# Reshaping a nanobody's interface with pseudoazurin

The target is pseudoazurin from Roseitalea: MVFEPDFLRIEPGDTVKFIATDPAHNAESILEMIPEGAETFKGKINEEIEVTFDVEGLYGIKCLPHYAMGMVMTVAVGDVTEVPQNYLEGRIPPRARERFETQLSNL

The starting nanobody, numbered sequentially rather than by an antibody scheme: QVQLQESGGGLVEAGGSLRLSCLGSGLFNSLLVTGWFRQAPGKEREFVASISKSGSRTNYADSVKGRFTISRDNAKNTVYLQMSSLKPEDTAVYYCAGYDEDADEVWGQGTQVTVSS

A model of the two together, with the target as the first chain:
Amino acid sequence: MVFEPDFLRIEPGDTVKFIATDPAHNAESILEMIPEGAETFKGKINEEIEVTFDVEGLYGIKCLPHYAMGMVMTVAVGDVTEVPQNYLEGRIPPRARERFETQLSNL
Amino acid sequence: QVQLQESGGGLVEAGGSLRLSCLGSGLFNSLLVTGWFRQAPGKEREFVASISKSGSRTNYADSVKGRFTISRDNAKNTVYLQMSSLKPEDTAVYYCAGYDEDADEVWGQGTQVTVSS
């Protein structure tokens, strides 16, 4: 179970649409994995949402019901080339951490 | 409000079978996703299986795929986990969890499954 795509690079001001193609999923920001000053978001289950990303940096995104099985996504906004120190230090399920590490190799 | 109560845990020999039940009360039909998680001593809680409200979508952890089946009976407000070909590594407290439309979660108190070799 994954986001498609599970890594996306965009420019500040771009909008991403999270489409609910399968039931039982949402998209929400991981509070410890967003740039300082960025707004959080939490989509409802089965809801299609649009999120405009104005603040440069890395955003970790999860599907809450399936976070522990590794349903996560990374959005890189702007010219981000490095992972912030401590980005992966929060409580992250092991499968999700593996997925994030793979996603971050795309920087 | 929704309350979840697990049952069906116990002691079983390796290779055996066991069926867990998660009975919902209150606004059980407000849950759009229900699933099972487990936690072995000294380990992090891990995902086991999930099912959508309609039953149209199920998901399984790789470690249980082919051995466990999640199902639901909406008339009884119950979600089941049928466990087969049990291994000592399946020993854990099994928790039922539910997620409503707003992706707020509710958890049961857990049921112990012990698989002897």

All structures and binding changes here come from computer predictions of each variant's interface, and none is measured.

## The CDR loops and the target's K44 and P23 patches

The first candidate makes the nanobody edits T34V/E101R. Predicted affinity is higher, and both are kept. Position 34 in CDR1 has no lasting target contact before or after. In CDR3, R101 lies against target K44 and forms a backbone-to-backbone hydrogen bond with target I45, as the glutamate does. It also brings like charges together, so the contacts do not explain the gain.

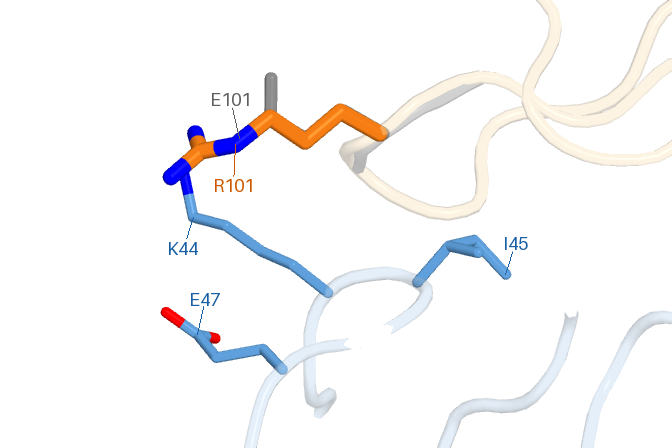
E101R beside target K44, I45 and E47, with the old side chain gray, the new one orange and target residues blue. Here and below, any dashes link polar atoms that lie close in one sampled model; the text counts only contacts that most of the models share.

Next, V33I/S56L/D102P comes out far behind in the prediction and is dropped. Before the edits, V33 rests on target A24, I45 and P65, S56 grazes target P23, and D102 forms a salt bridge with target K44. The variant cannot be placed reliably, so its contacts are unknown. Proline removes the bridging charge and restricts the backbone, which may contribute.

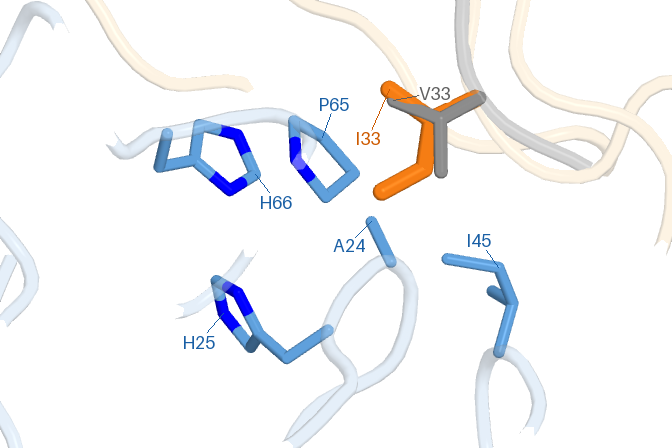
V33I laid onto the earlier design's pose, near target A24, I45 and P65.

Y99F/R101K/A103P, all in CDR3, is expected to be a much weaker binder. Its position on the target is uncertain. In the best design so far, Y99 sits on target L64 and P65, R101 on target K44, and A103 touches target I45 while its backbone hydrogen-bonds to target K42. Proline could disturb that backbone arrangement, though the two milder edits cannot be cleared.

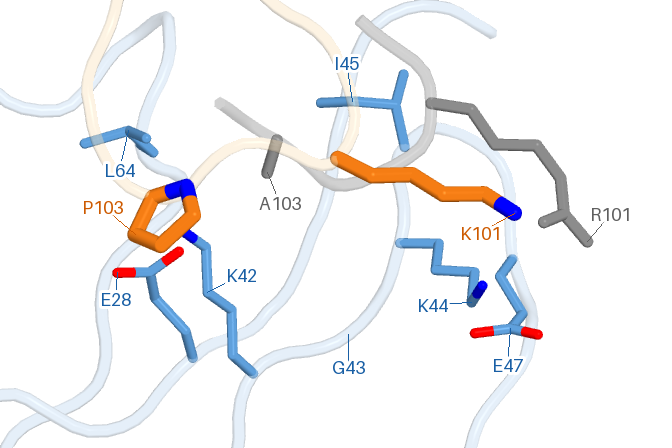
R101K/A103P overlaid on the earlier design's pose, with target K42, K44 and I45.

With R57S/N59Y/R101E, predicted affinity rises, and this becomes the best design so far. In CDR2, S57 gives up the arginine's salt bridge to target D22 but still touches target P23. Where N59 meets only target M69, Y59 lies against target M1, H25 and H66 and hydrogen-bonds to target H25 and the backbone of target P23. A ring tipped with a hydroxyl plausibly suits this partly polar patch, although the edit is not tested alone. The restored E101 keeps that position's contacts without the like charge beside target K44.

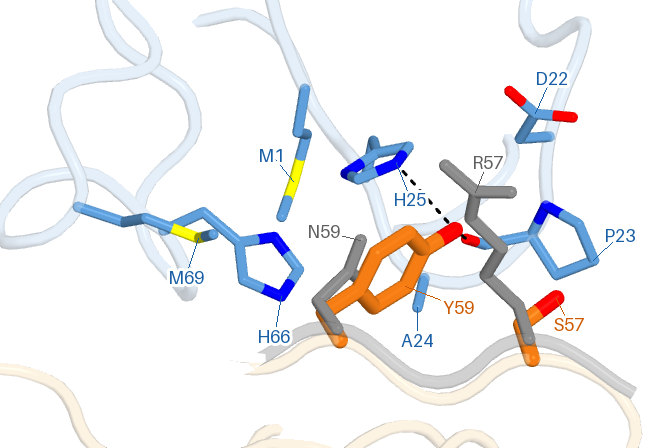
R57S/N59Y among target M1, D22, P23, H25 and H66.

A103I/D104E is expected to hurt badly and is not kept. Isoleucine spreads across target N26, K42, K44, I45 and L64 but lacks alanine's backbone hydrogen bond to target K42. E104, despite its unchanged charge, loses the aspartate's salt bridge to that lysine. The extra packing seems a poor trade for these polar links.

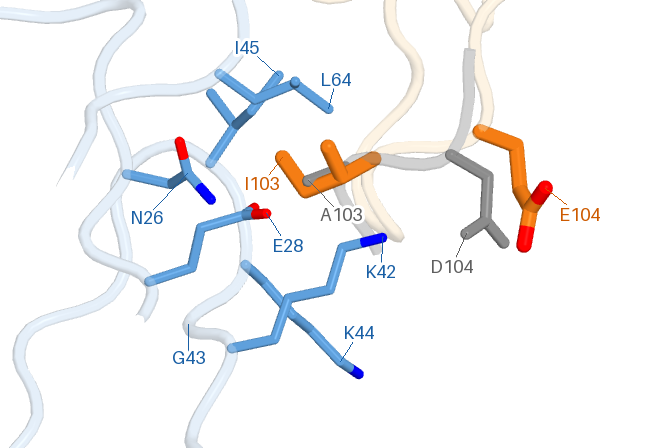
A103I/D104E near target N26, K42, I45 and L64.

The candidate L32F/S52R/E101W has far lower predicted affinity. It enlarges three residues at once: L32, which rests on target I45; S52, which skims target P23 and A24; and E101, which lies along target K44 and I45. Crowding is a reasonable guess, but no dependable model of the complex emerges to support it.

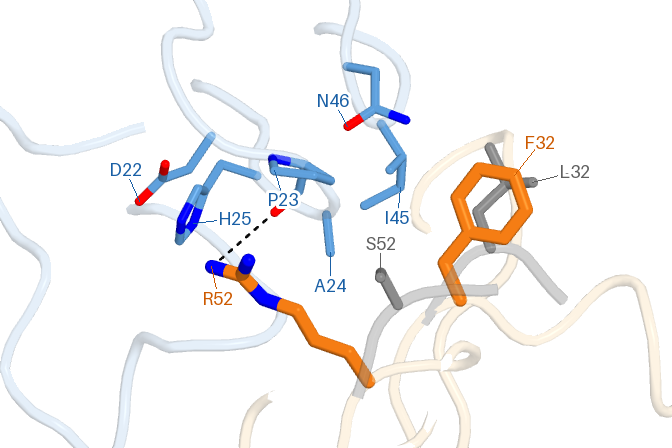
L32F/S52R with target P23, A24, I45 and N46.

Y59W/Y99H exchanges two tyrosines for other rings and falls far behind in the prediction. H99 still meets target L64 and P65. W59 covers target M1, A24, H25, H66 and M69, but without tyrosine's hydrogen bonds. Elsewhere, V33 loses target I45 and S57 loses target P23. Broad coverage by a ring apparently is not enough.

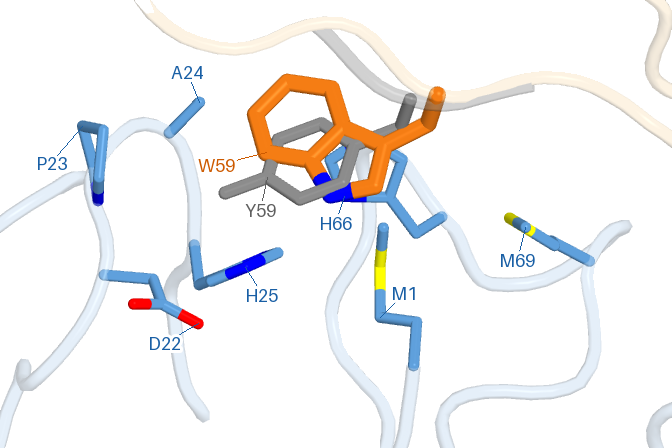
Y59W against target M1, P23, H25, H66 and M69.

S52D/K53L/E101R comes out ahead in the prediction, and all three edits are carried forward. D52 settles against target P23, which serine only brushes, and this closer fit may help. Position 53 makes no persistent contact with either side chain. R101 preserves the packing against target K44 and the backbone bond to target I45, so its contacts show no clear advantage.

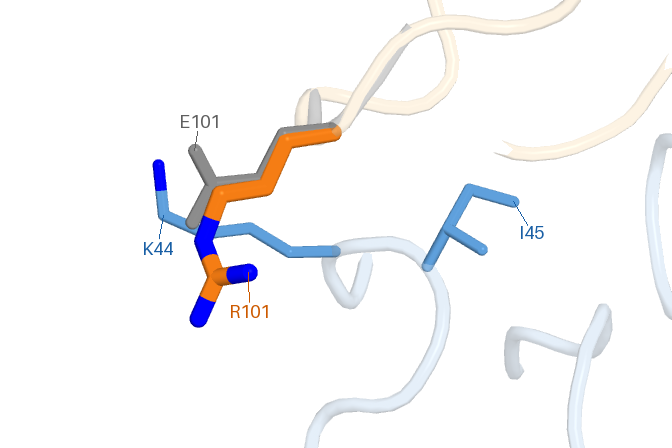
E101R alongside target K44 and I45.

## Around the target's H25 and K42

For S57F/Y59N/R101E, predicted affinity is lower than for the new best design so far. F57 reaches target D22 as well as P23, but D52 loses its contact with that proline. N59 retreats to target M69, giving up the tyrosine's packing and hydrogen bonds, a likely cost. The contacts at position 101 do not change.

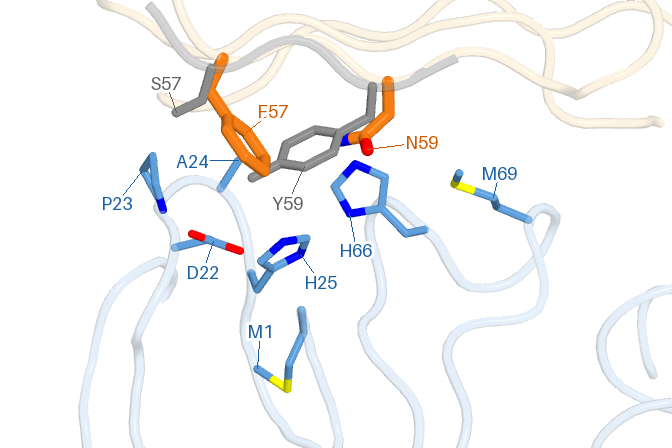
S57F/Y59N with target D22, P23, H25 and M69.

The CDR3 edits Y99M/D102Y/E105D are expected to weaken binding greatly. They remove the ring lying on target L64 and P65, take away the charge paired with target K44, and shorten a residue that hardly reaches target L64. The first two look costlier, but the modelled complex is too uncertain to show what replaces those contacts.

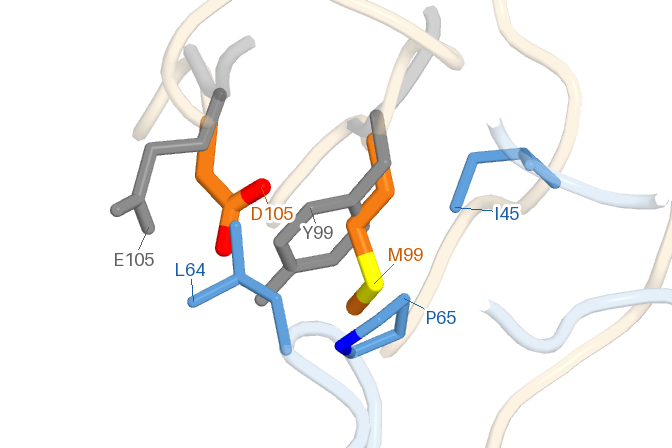
Y99M/E105D superimposed on the earlier design's pose, near target I45, L64 and P65.

L32V/D52M/A103S trails by a wide margin in the prediction. The shorter V32 only grazes target I45 and N46, whereas leucine sits firmly on the former. M52 keeps target P23 and adds target A24. S103 retains the backbone bond to target K42, shifts its packing from target I45 to that lysine, and gains hydrogen bonds to target N26 and the backbones of target G43 and I45. New hydrogen bonds must repay the cost of shedding water, and these may not offset the lost hydrophobic contact.

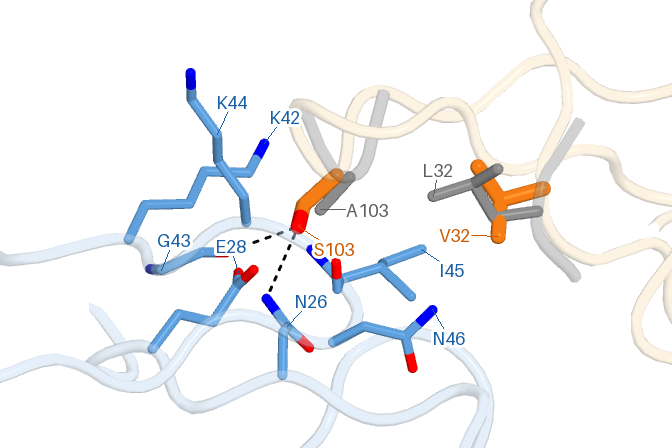
L32V/A103S among target N26, K42, G43, I45 and N46.

S57A/R101K leaves predicted affinity about the same and is not adopted. A57 touches target P23 as serine does, suggesting that the hydroxyl is dispensable. K101 puts its charge near target K44 but maintains arginine's packing there and the backbone bond to target I45.

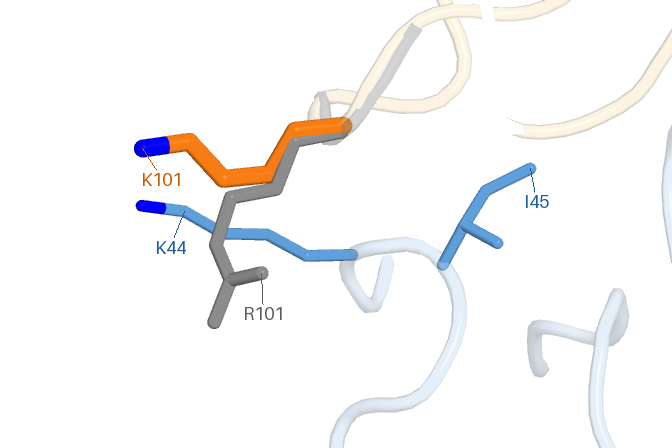
R101K next to target K44 and I45.

The CDR2 candidate D52K/S57D/Y59E is expected to be a far weaker binder. K52 stays on target P23, adding a hydrogen bond to its backbone and contact with target A24, while D57 comes away from the target. E59 touches target M1 and M69 but loses tyrosine's hydrogen bonds and histidine contacts. The nanobody's F47 and S50 also let go of target H66, so the disruption extends beyond the edited positions.

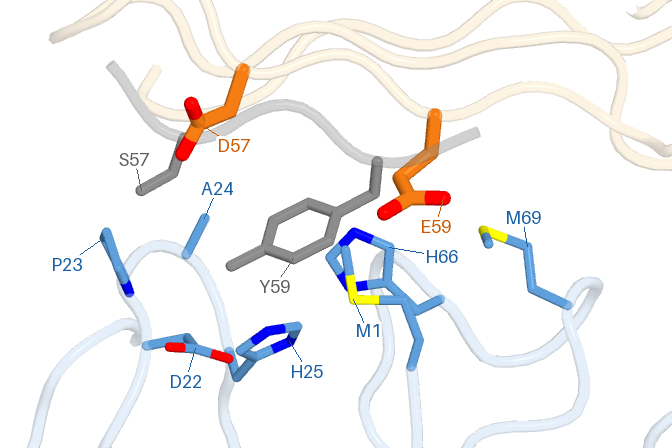
S57D/Y59E near target M1, P23, H25, H66 and M69.

Predicted affinity drops sharply with Y59M/D100E/A103L. M59 lies against target M1, H66 and M69 without tyrosine's hydrogen bonds, and position 100 remains at the fringe of target I45. L103 touches target N26, K42, I45 and L64, yet its backbone bond to target K42 disappears, as does D104's salt bridge. This echoes A103I and suggests that bulk here displaces the loop.

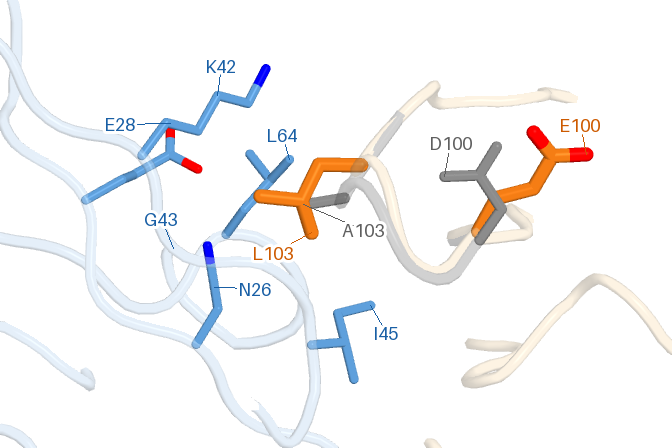
D100E/A103L with target N26, K42, I45 and L64.

Y59L/Y99S/A103S ends up far behind in the prediction. L59 offers target M1, H66 and M69 packing alone. S99 leaves target L64 and P65 for target I45, while E105 gains contact with target L64. S103 keeps the backbone bond to target K42 and adds bonds to target N26 and the backbone of target G43, but no longer rests on target I45. Losing both tyrosines plausibly outweighs the additions.

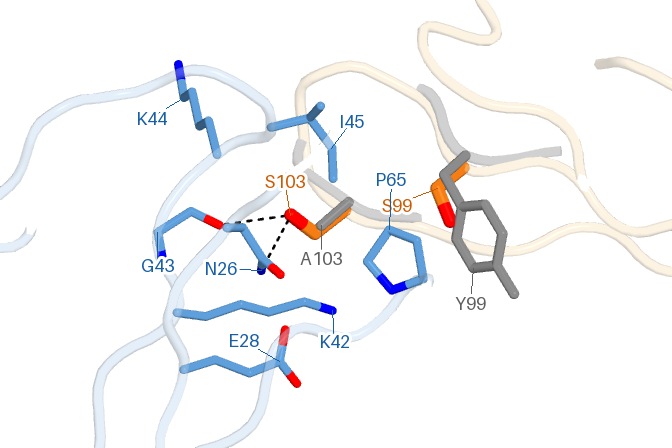
Y99S/A103S beside target N26, K42, G43, I45 and P65.

## The target's P23, A24 and I45 surfaces

V33L/S57F/Y59N is expected to hurt severely. L33 adds target P65 to valine's contact with target A24, and F57 extends from target P23 to target M1 and D22. However, N59 retains only target M1, F47 and S50 lose target H66, and D52 loses target P23. Larger side chains elsewhere do not appear to replace what Y59 supplies.

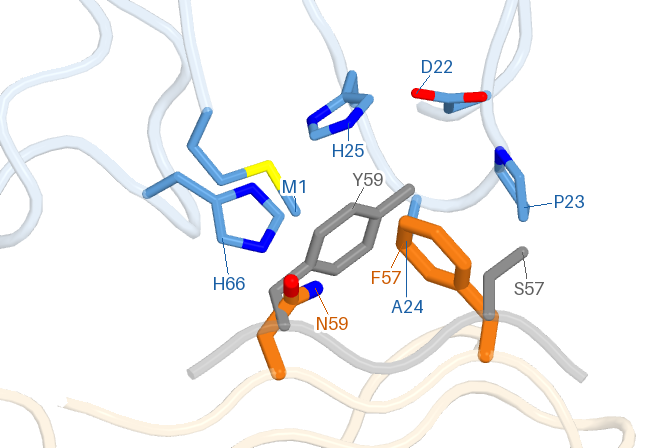
S57F/Y59N among target M1, D22, P23, H25 and H66.

With L32V/D52K/R101Y, predicted affinity is much lower. The edits shorten the leucine on target I45, reverse the charge beside target P23, and replace the arginine on target K44 with a ring. No trustworthy binding arrangement is found, so the cause stays unresolved.

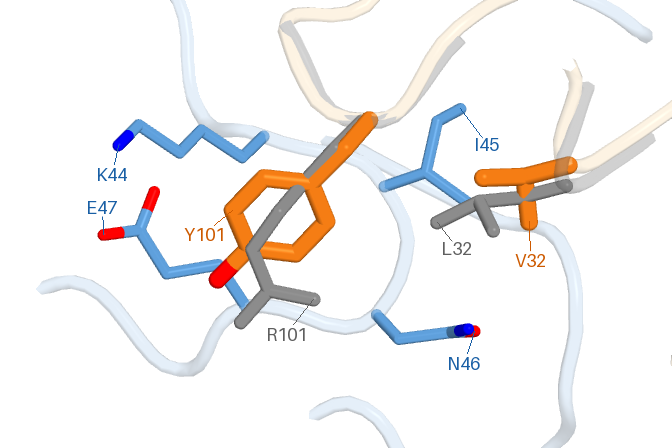
L32V/R101Y near target K44, I45 and N46.

R101S/A103M makes for a much weaker predicted binder. S101 scarcely reaches target K44 and loses the backbone bond to target I45. M103 keeps its own backbone bond to target K42 and stretches over target N26, K42, K44, I45, L64 and P65. Meanwhile, D104's salt bridge breaks and D52 leaves target P23. Either edit could be shifting CDR3.

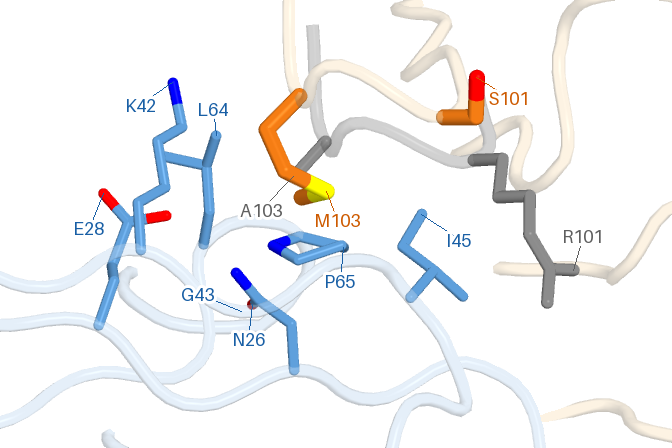
R101S/A103M with target N26, K42, I45, L64 and P65.

L32F/D52G/R101D comes out behind in the prediction. F32 still rests on target I45, but G52 loses target P23 and only skims target A24. D101 holds the backbone bond to target I45 yet no longer lies against target K44, despite its opposite charge. Reach may matter more than charge at this position.

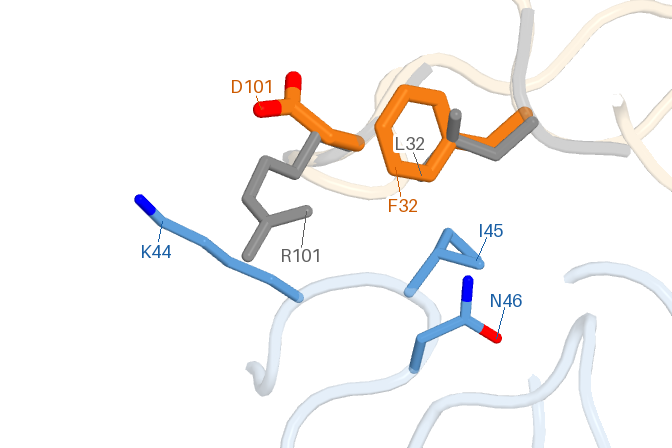
L32F/R101D beside target K44, I45 and N46.

## The whole interface

The best design overall carries T34V/S52D/K53L/R57S/N59Y/E101R. Its interface is modelled with confidence, and its predicted affinity is far higher than that of the starting nanobody.

Its sequence is: QVQLQESGGGLVEAGGSLRLSCLGSGLFNSLLVVGWFRQAPGKEREFVASIDLSGSSTYYADSVKGRFTISRDNAKNTVYLQMSSLKPEDTAVYYCAGYDRDADEVWGQGTQVTVSS

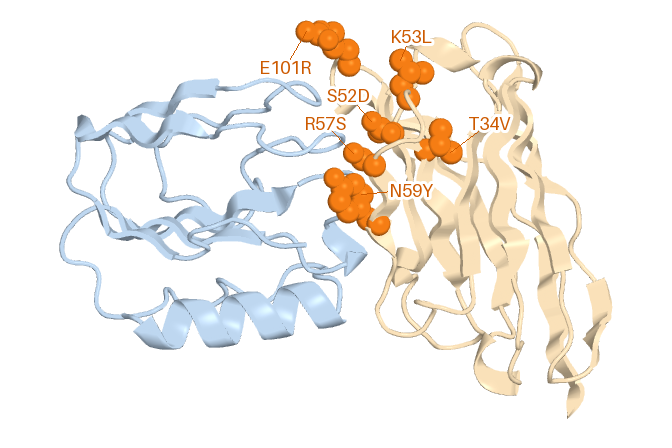
The final complex, with the target pale blue, the nanobody pale orange and side chains that differ from the start as orange spheres.

Because every candidate combines edits, preferences at single positions are inferences. In CDR2, the predictions favor tyrosine at 59, which combines packing against target M1, H25 and H66 with hydrogen bonds to target P23 and H25. Every candidate that replaces it falls behind. Nearby, F47 and S50 hold target H66, while D52 and a small residue at 57, serine or alanine, meet target P23. The framework's E44 touches target P94, and V34 and L53 have no evident interface role.

In CDR3, the predictions favor Y99 on target L64 and P65, with aspartates at 102 and 104 paired to target K44 and K42. Position 101 appears to need a side chain long enough to lie along target K44 while its backbone bonds to target I45. Arginine, lysine and glutamate all do this. Alanine is favored at 103, and in CDR1 the aliphatic L32 and V33 cover target I45 and A24.

The predictions argue against bulk at 103, prolines at 102 or 103, short side chains at 101, and giving up the tyrosine at 59 or 99. Above all, they favor preserving the polar links around target H25, K42, K44 and I45 over simply touching more of the surface.